# An antibody Fv against the C-terminal surface of a HigB family toxin

The binder covered a helix near the end of the target, the C-terminal tail that follows it, and neighboring strands and a short loop. The target was a type II toxin-antitoxin system HigB family toxin from the FCB group.

Target: MRVISRKPLNEFARLYPDSQPGLSAWWKIMKAKSYERPSALKRDFPSASFIGGETTVFNIGGNKYRLVANIVYTMRTVFVEGVYTHIEYDRLTRAGLLGS

Starting Fv: VH: QVQLQESGPGLVKPSETLSLTCSVSGASISSGQSIWIRQPAGKGLEWIGRFYKTGELNYNPSLRSRVTMSVDTSKNQFSLKLTSVTAADTAVYYCARLEVDGRNGKITTYWGQGTLVTVSS VL: DIQMTQSPATLSASVGDRVSITCRASQSVINWLAWYQQKPGKAPKLLIYKASNLQSGVPSRFSGSGSGSEFTLTISSLQPDDFAIYYCQQLLDVPSTFGQGTKVEIK

The two are predicted to dock like this:
């Protein structure tokens, strides 16, 4: 997949260094693979959540972190919206700020 | 294009119920967030509450005991009731809509023109 | 509740000046902050979303910066049309609170 961009991952890893292994693993898989549809993605990322529209949420570092991305399968492109702690992600969910 | 318009009585007696309706065109209220905000004359903006999805209602804790919001999806309208009003509830009342685009995360807000509600005997 | 504190309360400047307004949150709102412009008798107009993203149709002289709990709205070259009251709003926690406003006056 074309991934836009690594910057949110790097910035988050600077603040939360123990996220680096999980973020690097996610990046490597996404750059190496080309997914045609959500079901193909789900095979590599069984814990991923599809929350409406093109928004997908990935678990990073077990249950500690969430990577939020908008995936356009027809373009083979992943837009990284942000990386959050699980507490920050819960706040976004309650606020209705995750796209649908 | 998305448009919002407030309607309801401009004058309400103390201790009675303020009741407003927002009519939405150009978007379905079953998506996005439907919001009430007020602004007393010469003062700042106060978030009152919102409706989100098919059942999530959240109210400002300072007003929660007096506020009820409701939705009529068939008319694409949402409404505000504020009970036991006093002069402190005199304000311009806005309805608003917040949209989050699922592709790029873009946030857009739309506002009605506002309606003045005066609480007076 | 997250309290939003704007400064200054009033800002007087000349056409062509670079002006800045600050907004401080009592807790981190990450980047979930919006800036609005409000003219007399009109509803607020969204200028900036998610701290730094310019809304469509907003002049490029407007910009936003900051993250966490401190944010800045900047007008690079003040125009007569920019005379208004400006508000920040945090979008992350309910109630979705506003700053108290900053009035921009042109000398």

All structures and binding outcomes were computational estimates, and none was measured. Numbering runs sequentially along each chain, not by an antibody scheme. Each step modified the best design so far, the incumbent, and was compared with it.

## The tail and the Glu54 loop

Step 1 made VH Tyr52Ser + Asp101Thr. Tyr52 had rested on target Gly96, and Asp101 had grazed target Gly99. The pair was predicted to disfavor complex formation strongly. No reliable pose emerged, possibly because serine cannot cover the exposed glycine backbone as a ring can.

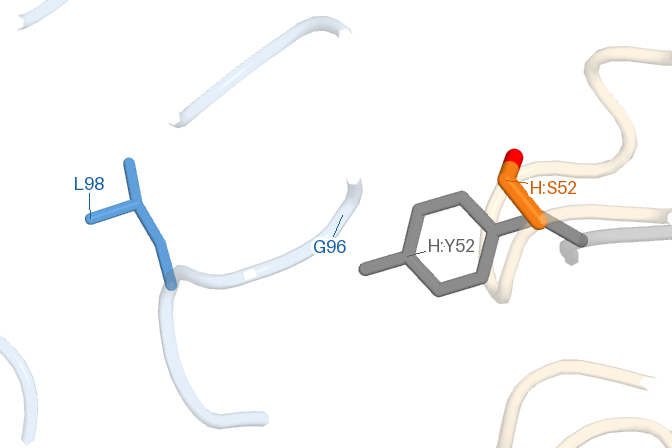
VH Tyr52Ser, laid onto the earlier pose near target Gly96 and Leu98, with the old side chain gray, the new orange and target residues blue. Dashes in these pictures mark polar contacts in a single prediction; the text counts only contacts that most of the models share.

Step 2 made VH Val100Trp + Arg103Glu + Asn104Leu. Val100 had packed against target Leu97 and Gly99, Arg103 had formed a salt bridge with target Glu54, and Asn104 had brushed target Asn70. The predicted binding outlook was strongly negative. Trp100 reached target Glu81 and hydrogen-bonded to the tail, but Leu104 made no lasting contact and Glu103 sat near Glu54, suggesting charge repulsion.

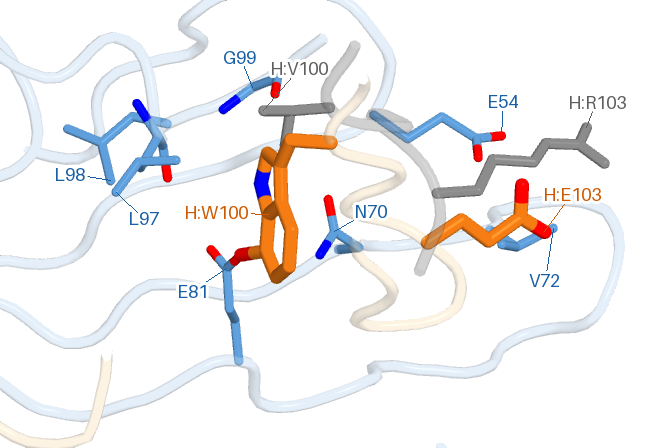
VH Val100Trp + Arg103Glu with target Glu54, Glu81, Leu97 and Gly99.

Step 3 combined VH Tyr52Ser, at the Gly96 contact, with VL Pro95Met, where proline had no steady contact. These replacements reduced predicted affinity. Neither new residue engaged the target. VL Gln27 and Val94 gained contacts on the target helix, but VH Gln33 and Arg50 each lost a backbone hydrogen bond. Removal of the tyrosine was again a plausible cause.

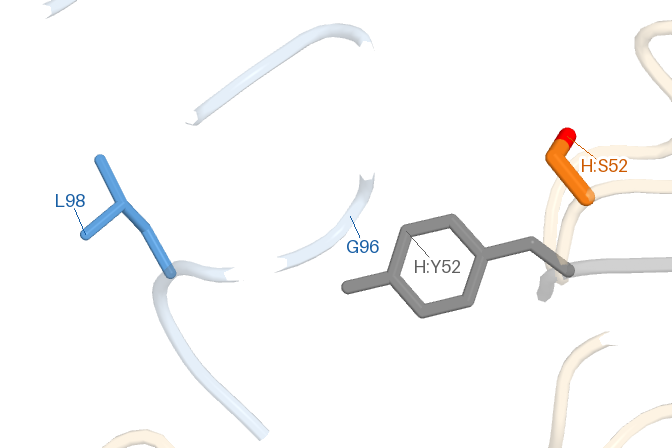
VH Tyr52Ser near target Gly96 and Leu98.

Step 4 made VH Gln33Ile + Arg103Ile. Gln33 had hydrogen-bonded to the backbone of target Ala95 and Gly96, and Arg103 had paired with Glu54. Modelled binding was much weaker. The complex could not be placed with confidence; isoleucine's side chain can supply neither polar interaction, so either loss may have mattered.

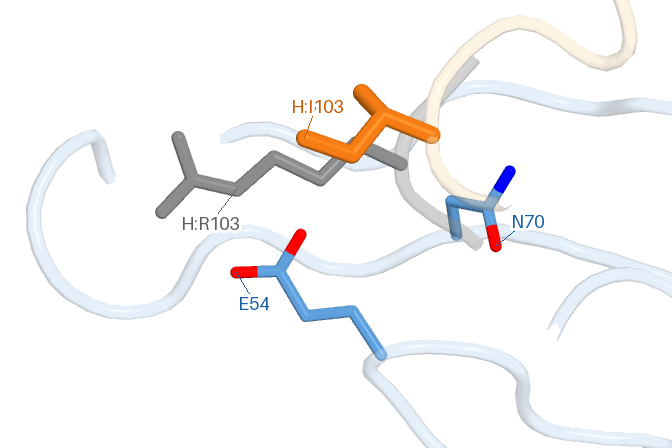
VH Arg103Ile with target Glu54 and Asn70.

Step 5 joined VH Val100Arg, on target Leu97 and Gly99, to VL Ser28Thr, whose backbone had bonded to target Arg91. The computed call was neutral. Thr28 kept that bond, and Arg100 formed a salt bridge with target Glu81, while VL Leu91 lost its packing on Leu97. Gains and losses may have cancelled.

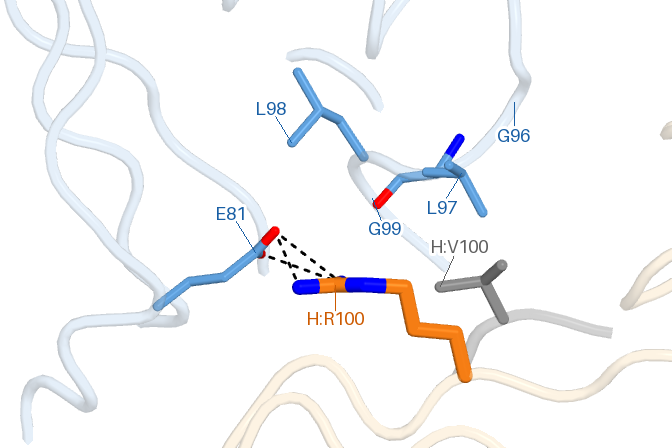
VH Val100Arg with target Glu81, Leu97 and Gly99.

## The helix face and CDR-H3

Step 6 made VH Gly102Leu + VL Trp32Phe + VL Leu91Met. The Gly102 backbone had bonded to target Thr55, Trp32 had packed on target Leu92 and Leu97, and Leu91 on Leu97. The variant was expected to bind about as tightly as the incumbent. Leu102 traded the bond for packing on Gly99, and Met91 made only glancing contact. Phe32 retained both leucines, suggesting that a smaller ring sufficed.

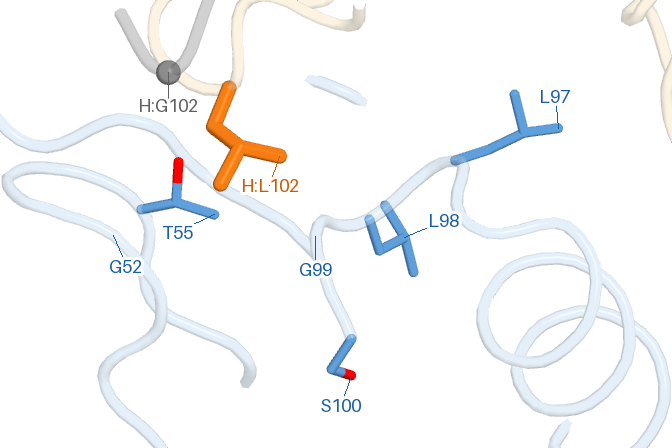
VH Gly102Leu with target Thr55 and Gly99.

Step 7 made VL Ile30Leu + Trp32Phe. Ile30 had lain against target Tyr84 and Glu88, and Trp32 against the two leucines. The pair likely favored complex formation and became the incumbent. Both residues kept their partners, although VH Arg103 lost its salt bridge. A better hydrophobic fit was possible, but the contacts did not explain the gain.

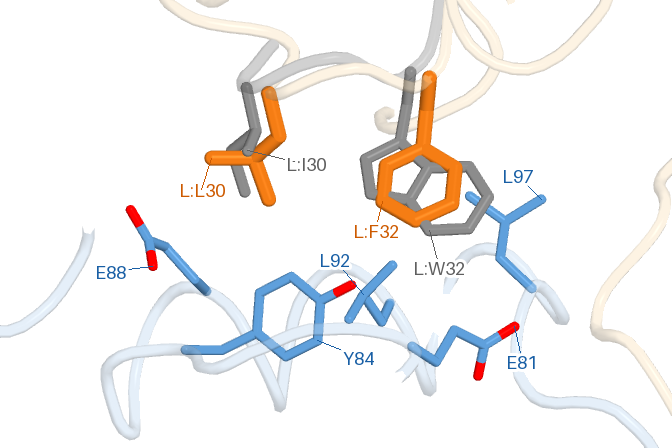
VL Ile30Leu + Trp32Phe with target Tyr84, Glu88, Leu92 and Leu97.

Step 8 made VH Asp101Ser + Arg103Lys + Asn104Gly. Arg103 had packed on target Glu54, while Asp101 and Asn104 had only skimmed Gly99 and Asn70. The predicted outlook was positive, and all three were carried forward. Ser101 grazed the tail, Lys103 stayed on Glu54, and the Gly104 backbone bonded to Glu54. Glycine may have let the loop settle closer, and removing aspartate may have eased repulsion near the target's terminal carboxylate.

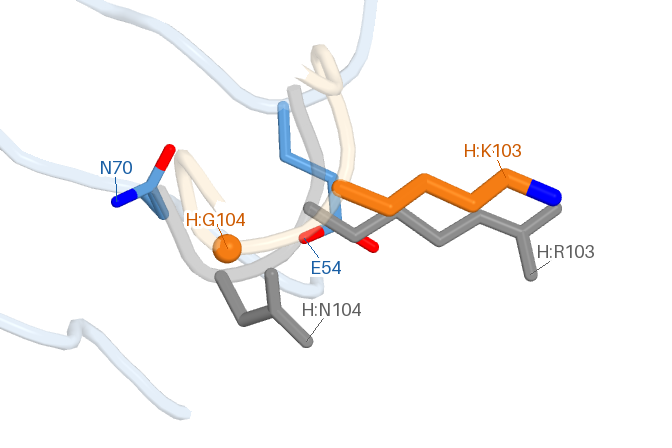
VH Arg103Lys + Asn104Gly with target Glu54 and Asn70.

## The rim and the end of the helix

Step 9 made VH Asn58Asp + Thr108Asp, at positions without persistent target contact. The replacements were neutral with respect to predicted affinity and were not kept. Neither aspartate found a partner, which probably explained the small effect, although VL Ser28 lost its bond to target Arg91.

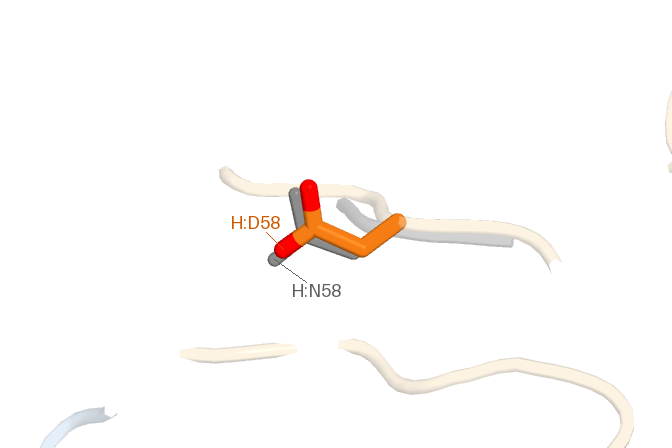
VH Asn58Asp, with no target residue close enough to draw.

Step 10 made VH Arg50Glu + VL Leu91Val. Arg50 had hydrogen-bonded to the backbone of target Arg94 and Ala95, and Leu91 had lightly touched Ala95 and Leu97. Computed binding was far weaker. No dependable pose was found. The end of a helix exposes carbonyl oxygens, which would be expected to suit arginine and repel glutamate.

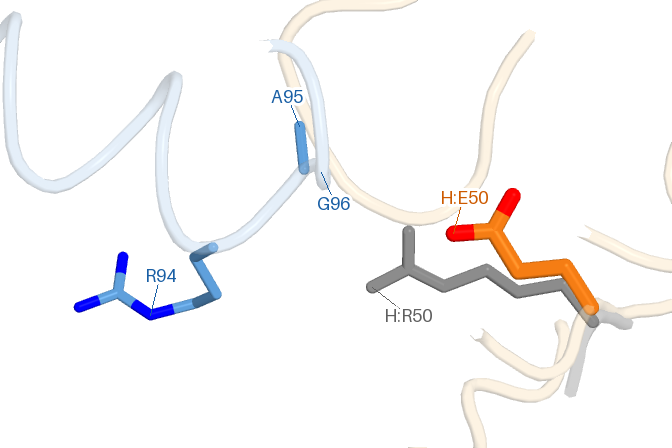
VH Arg50Glu, laid onto the earlier pose near target Arg94, Ala95 and Gly96.

## The acidic patch and the base of the tail

Step 11 made VH Gly102Tyr + VL Lys50Gly. Gly102 had shared a backbone hydrogen bond with target Glu54, and Lys50 a salt bridge with target Glu81. The computed call was unfavorable. Tyr102 spread across target Gly52, Gly53, Gly99 and Ser100, but the salt bridge disappeared and VH Lys103 left Glu54. The added packing apparently did not compensate.

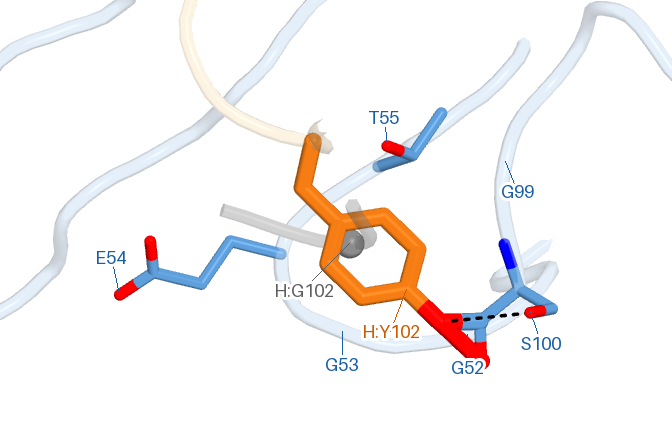
VH Gly102Tyr with target Gly52, Gly53, Glu54, Gly99 and Ser100.

Step 12 made VH Leu98Met + VL Pro95Met, where neither old residue had touched the target consistently. The variant was expected to bind more tightly and became the incumbent. Met98 lightly met target Ala95, Gly96 and Leu97. Met95 made no steady contact, but its neighbor VL Val94 packed on target Arg94, as in step 3. This nonpolar contact may have outweighed the hydrogen bonds lost by VH Gln33, VH Arg50 and VL Ser28.

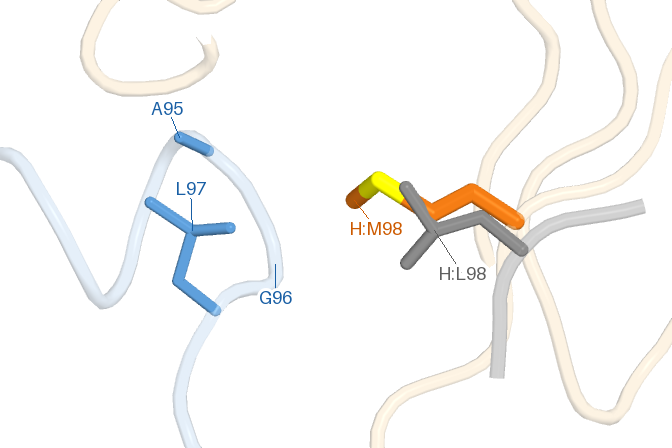
VH Leu98Met with target Ala95, Gly96 and Leu97.

Step 13 made VH Arg50Met + VL Leu91Phe. Arg50 had bonded to the target Arg94 backbone, and Leu91 had grazed Ala95 and Leu97. The pair likely disfavored complex formation by a wide margin. The pose shifted, Met50 lost contact, Phe91 only brushed Leu97, and VL Asp93 lost its salt bridge to target Arg91. This again suggested a role for Arg50, though VL position 91 had changed both times.

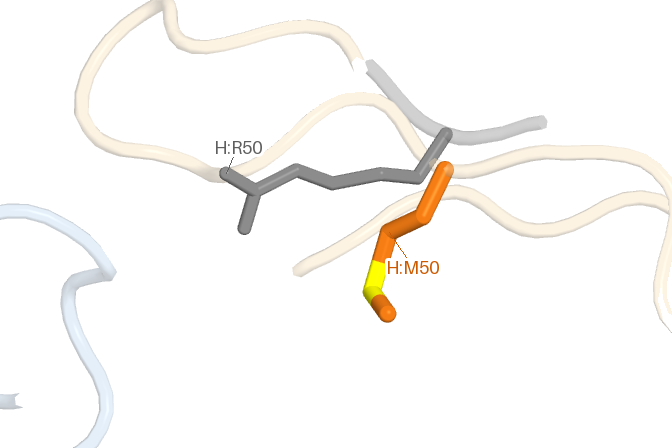
VH Arg50Met, with the old binder laid onto the new pose and no target residue close enough to draw.

Step 14 made VH Met98Leu + Ser101Gly. Met98 had skimmed target Ala95 through Leu97, and Ser101 target Gly99 and Ser100. The predicted outlook was negative. Leu98 no longer reached Ala95, Gly101 lost contact, and VH Gly102 and Lys103 left Glu54, although VH Gln33 and Arg50 regained their bonds. An extra glycine may have loosened the loop.

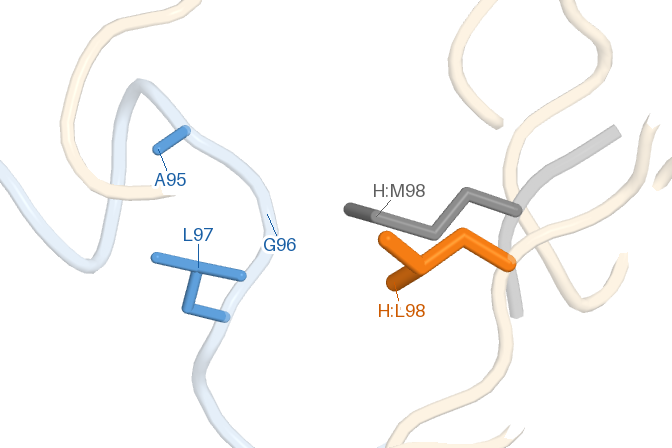
VH Met98Leu with target Ala95, Gly96 and Leu97.

## CDR-H3 and the light-chain contacts

Step 15 made VH Gly102Arg + VL Leu91Met + VL Asp93Asn. Gly102 had bonded to target Glu54, Leu91 had grazed Ala95 and Leu97, and Asp93 had paired with target Arg91. The replacements sharply reduced predicted affinity. Arg102 lay between the loop and tail, and Met91 stayed marginal. Asn93 kept only a hydrogen bond, and VL Lys50 lost Glu81, so the loss of both salt bridges was a plausible cause.

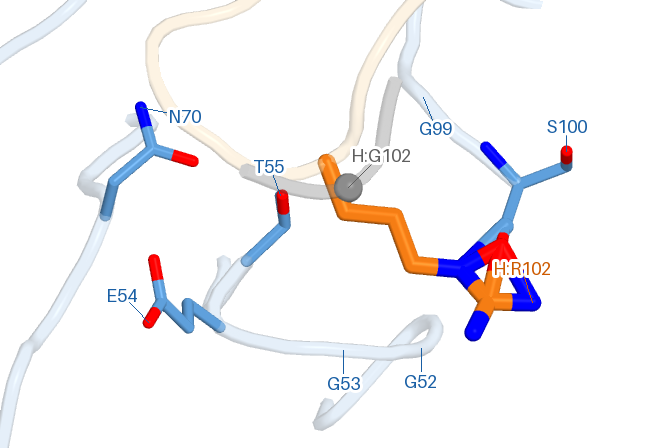
VH Gly102Arg with target Gly52, Gly53, Thr55, Gly99 and Ser100.

Step 16 made VH Val100Thr + VL Leu30Phe. Val100 had packed on target Leu97, Leu98 and Gly99, and Leu30 on target Tyr84 and Glu88. Modelled binding was much weaker. Thr100 bonded to the Leu97 backbone but packed only on that residue, Phe30 lost Tyr84, and the Glu54 contacts and Glu81 salt bridge vanished. Added polarity at one site or bulk at the other may have unseated the loops.

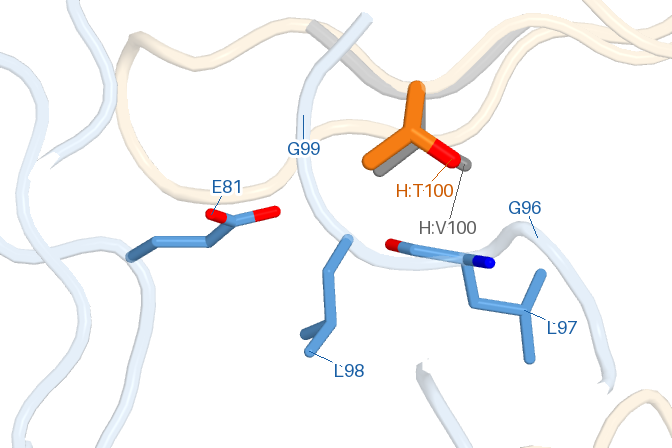
VH Val100Thr, with the old binder laid onto the new pose near target Leu97, Leu98 and Gly99.

## The interface as a whole

The best design came from step 12 and carried VH Leu98Met + Asp101Ser + Arg103Lys + Asn104Gly and VL Ile30Leu + Trp32Phe + Pro95Met. Its interface was confidently modelled, and its predicted binding was far better than the starting Fv's.

Best design: VH: QVQLQESGPGLVKPSETLSLTCSVSGASISSGQSIWIRQPAGKGLEWIGRFYKTGELNYNPSLRSRVTMSVDTSKNQFSLKLTSVTAADTAVYYCARMEVSGKGGKITTYWGQGTLVTVSS VL: DIQMTQSPATLSASVGDRVSITCRASQSVLNFLAWYQQKPGKAPKLLIYKASNLQSGVPSRFSGSGSGSEFTLTISSLQPDDFAIYYCQQLLDVMSTFGQGTKVEIK

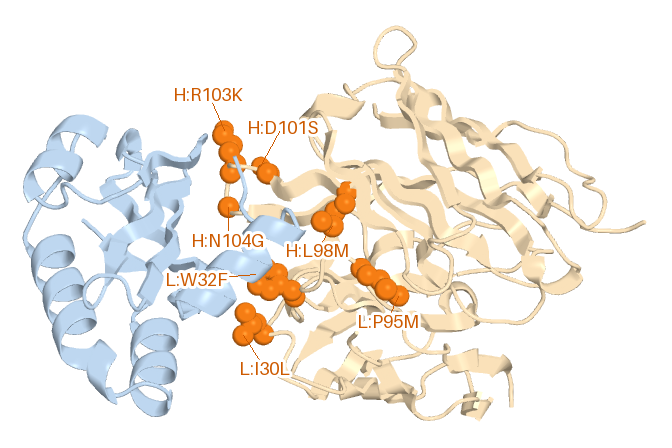
The whole complex, with the target pale blue, the binder pale orange and side chains that differ from the start as orange spheres.

Because replacements always came in groups, individual contributions remained inferences. The predictions favored nonpolar cover of the target's helix and tail: VL Leu30 on Tyr84 and Glu88, VL Phe32 on Tyr84, Leu92 and Leu97, VL Leu92 and Val94 along the helix, VH Tyr52 on Gly96, and VH Val100 on Leu97 through Gly99, with VH Met98 close by.

They also favored hydrogen-bond donors at VH 33 and 50 for the helix's last carbonyls, a positive charge at VL 50 for target Glu81, and a negative one at VL 93 for target Arg91. Near target Glu54, they preferred lysine at VH 103 flanked by glycines, allowing backbone hydrogen bonds.

The predictions argued against variants that removed the VH Tyr52 ring, replaced those donors or charges, put an acid beside Glu54, or combined a polar VH 100 with an aromatic VL 30. Larger side chains at VH 100 or 102 added contacts but never came with a predicted gain.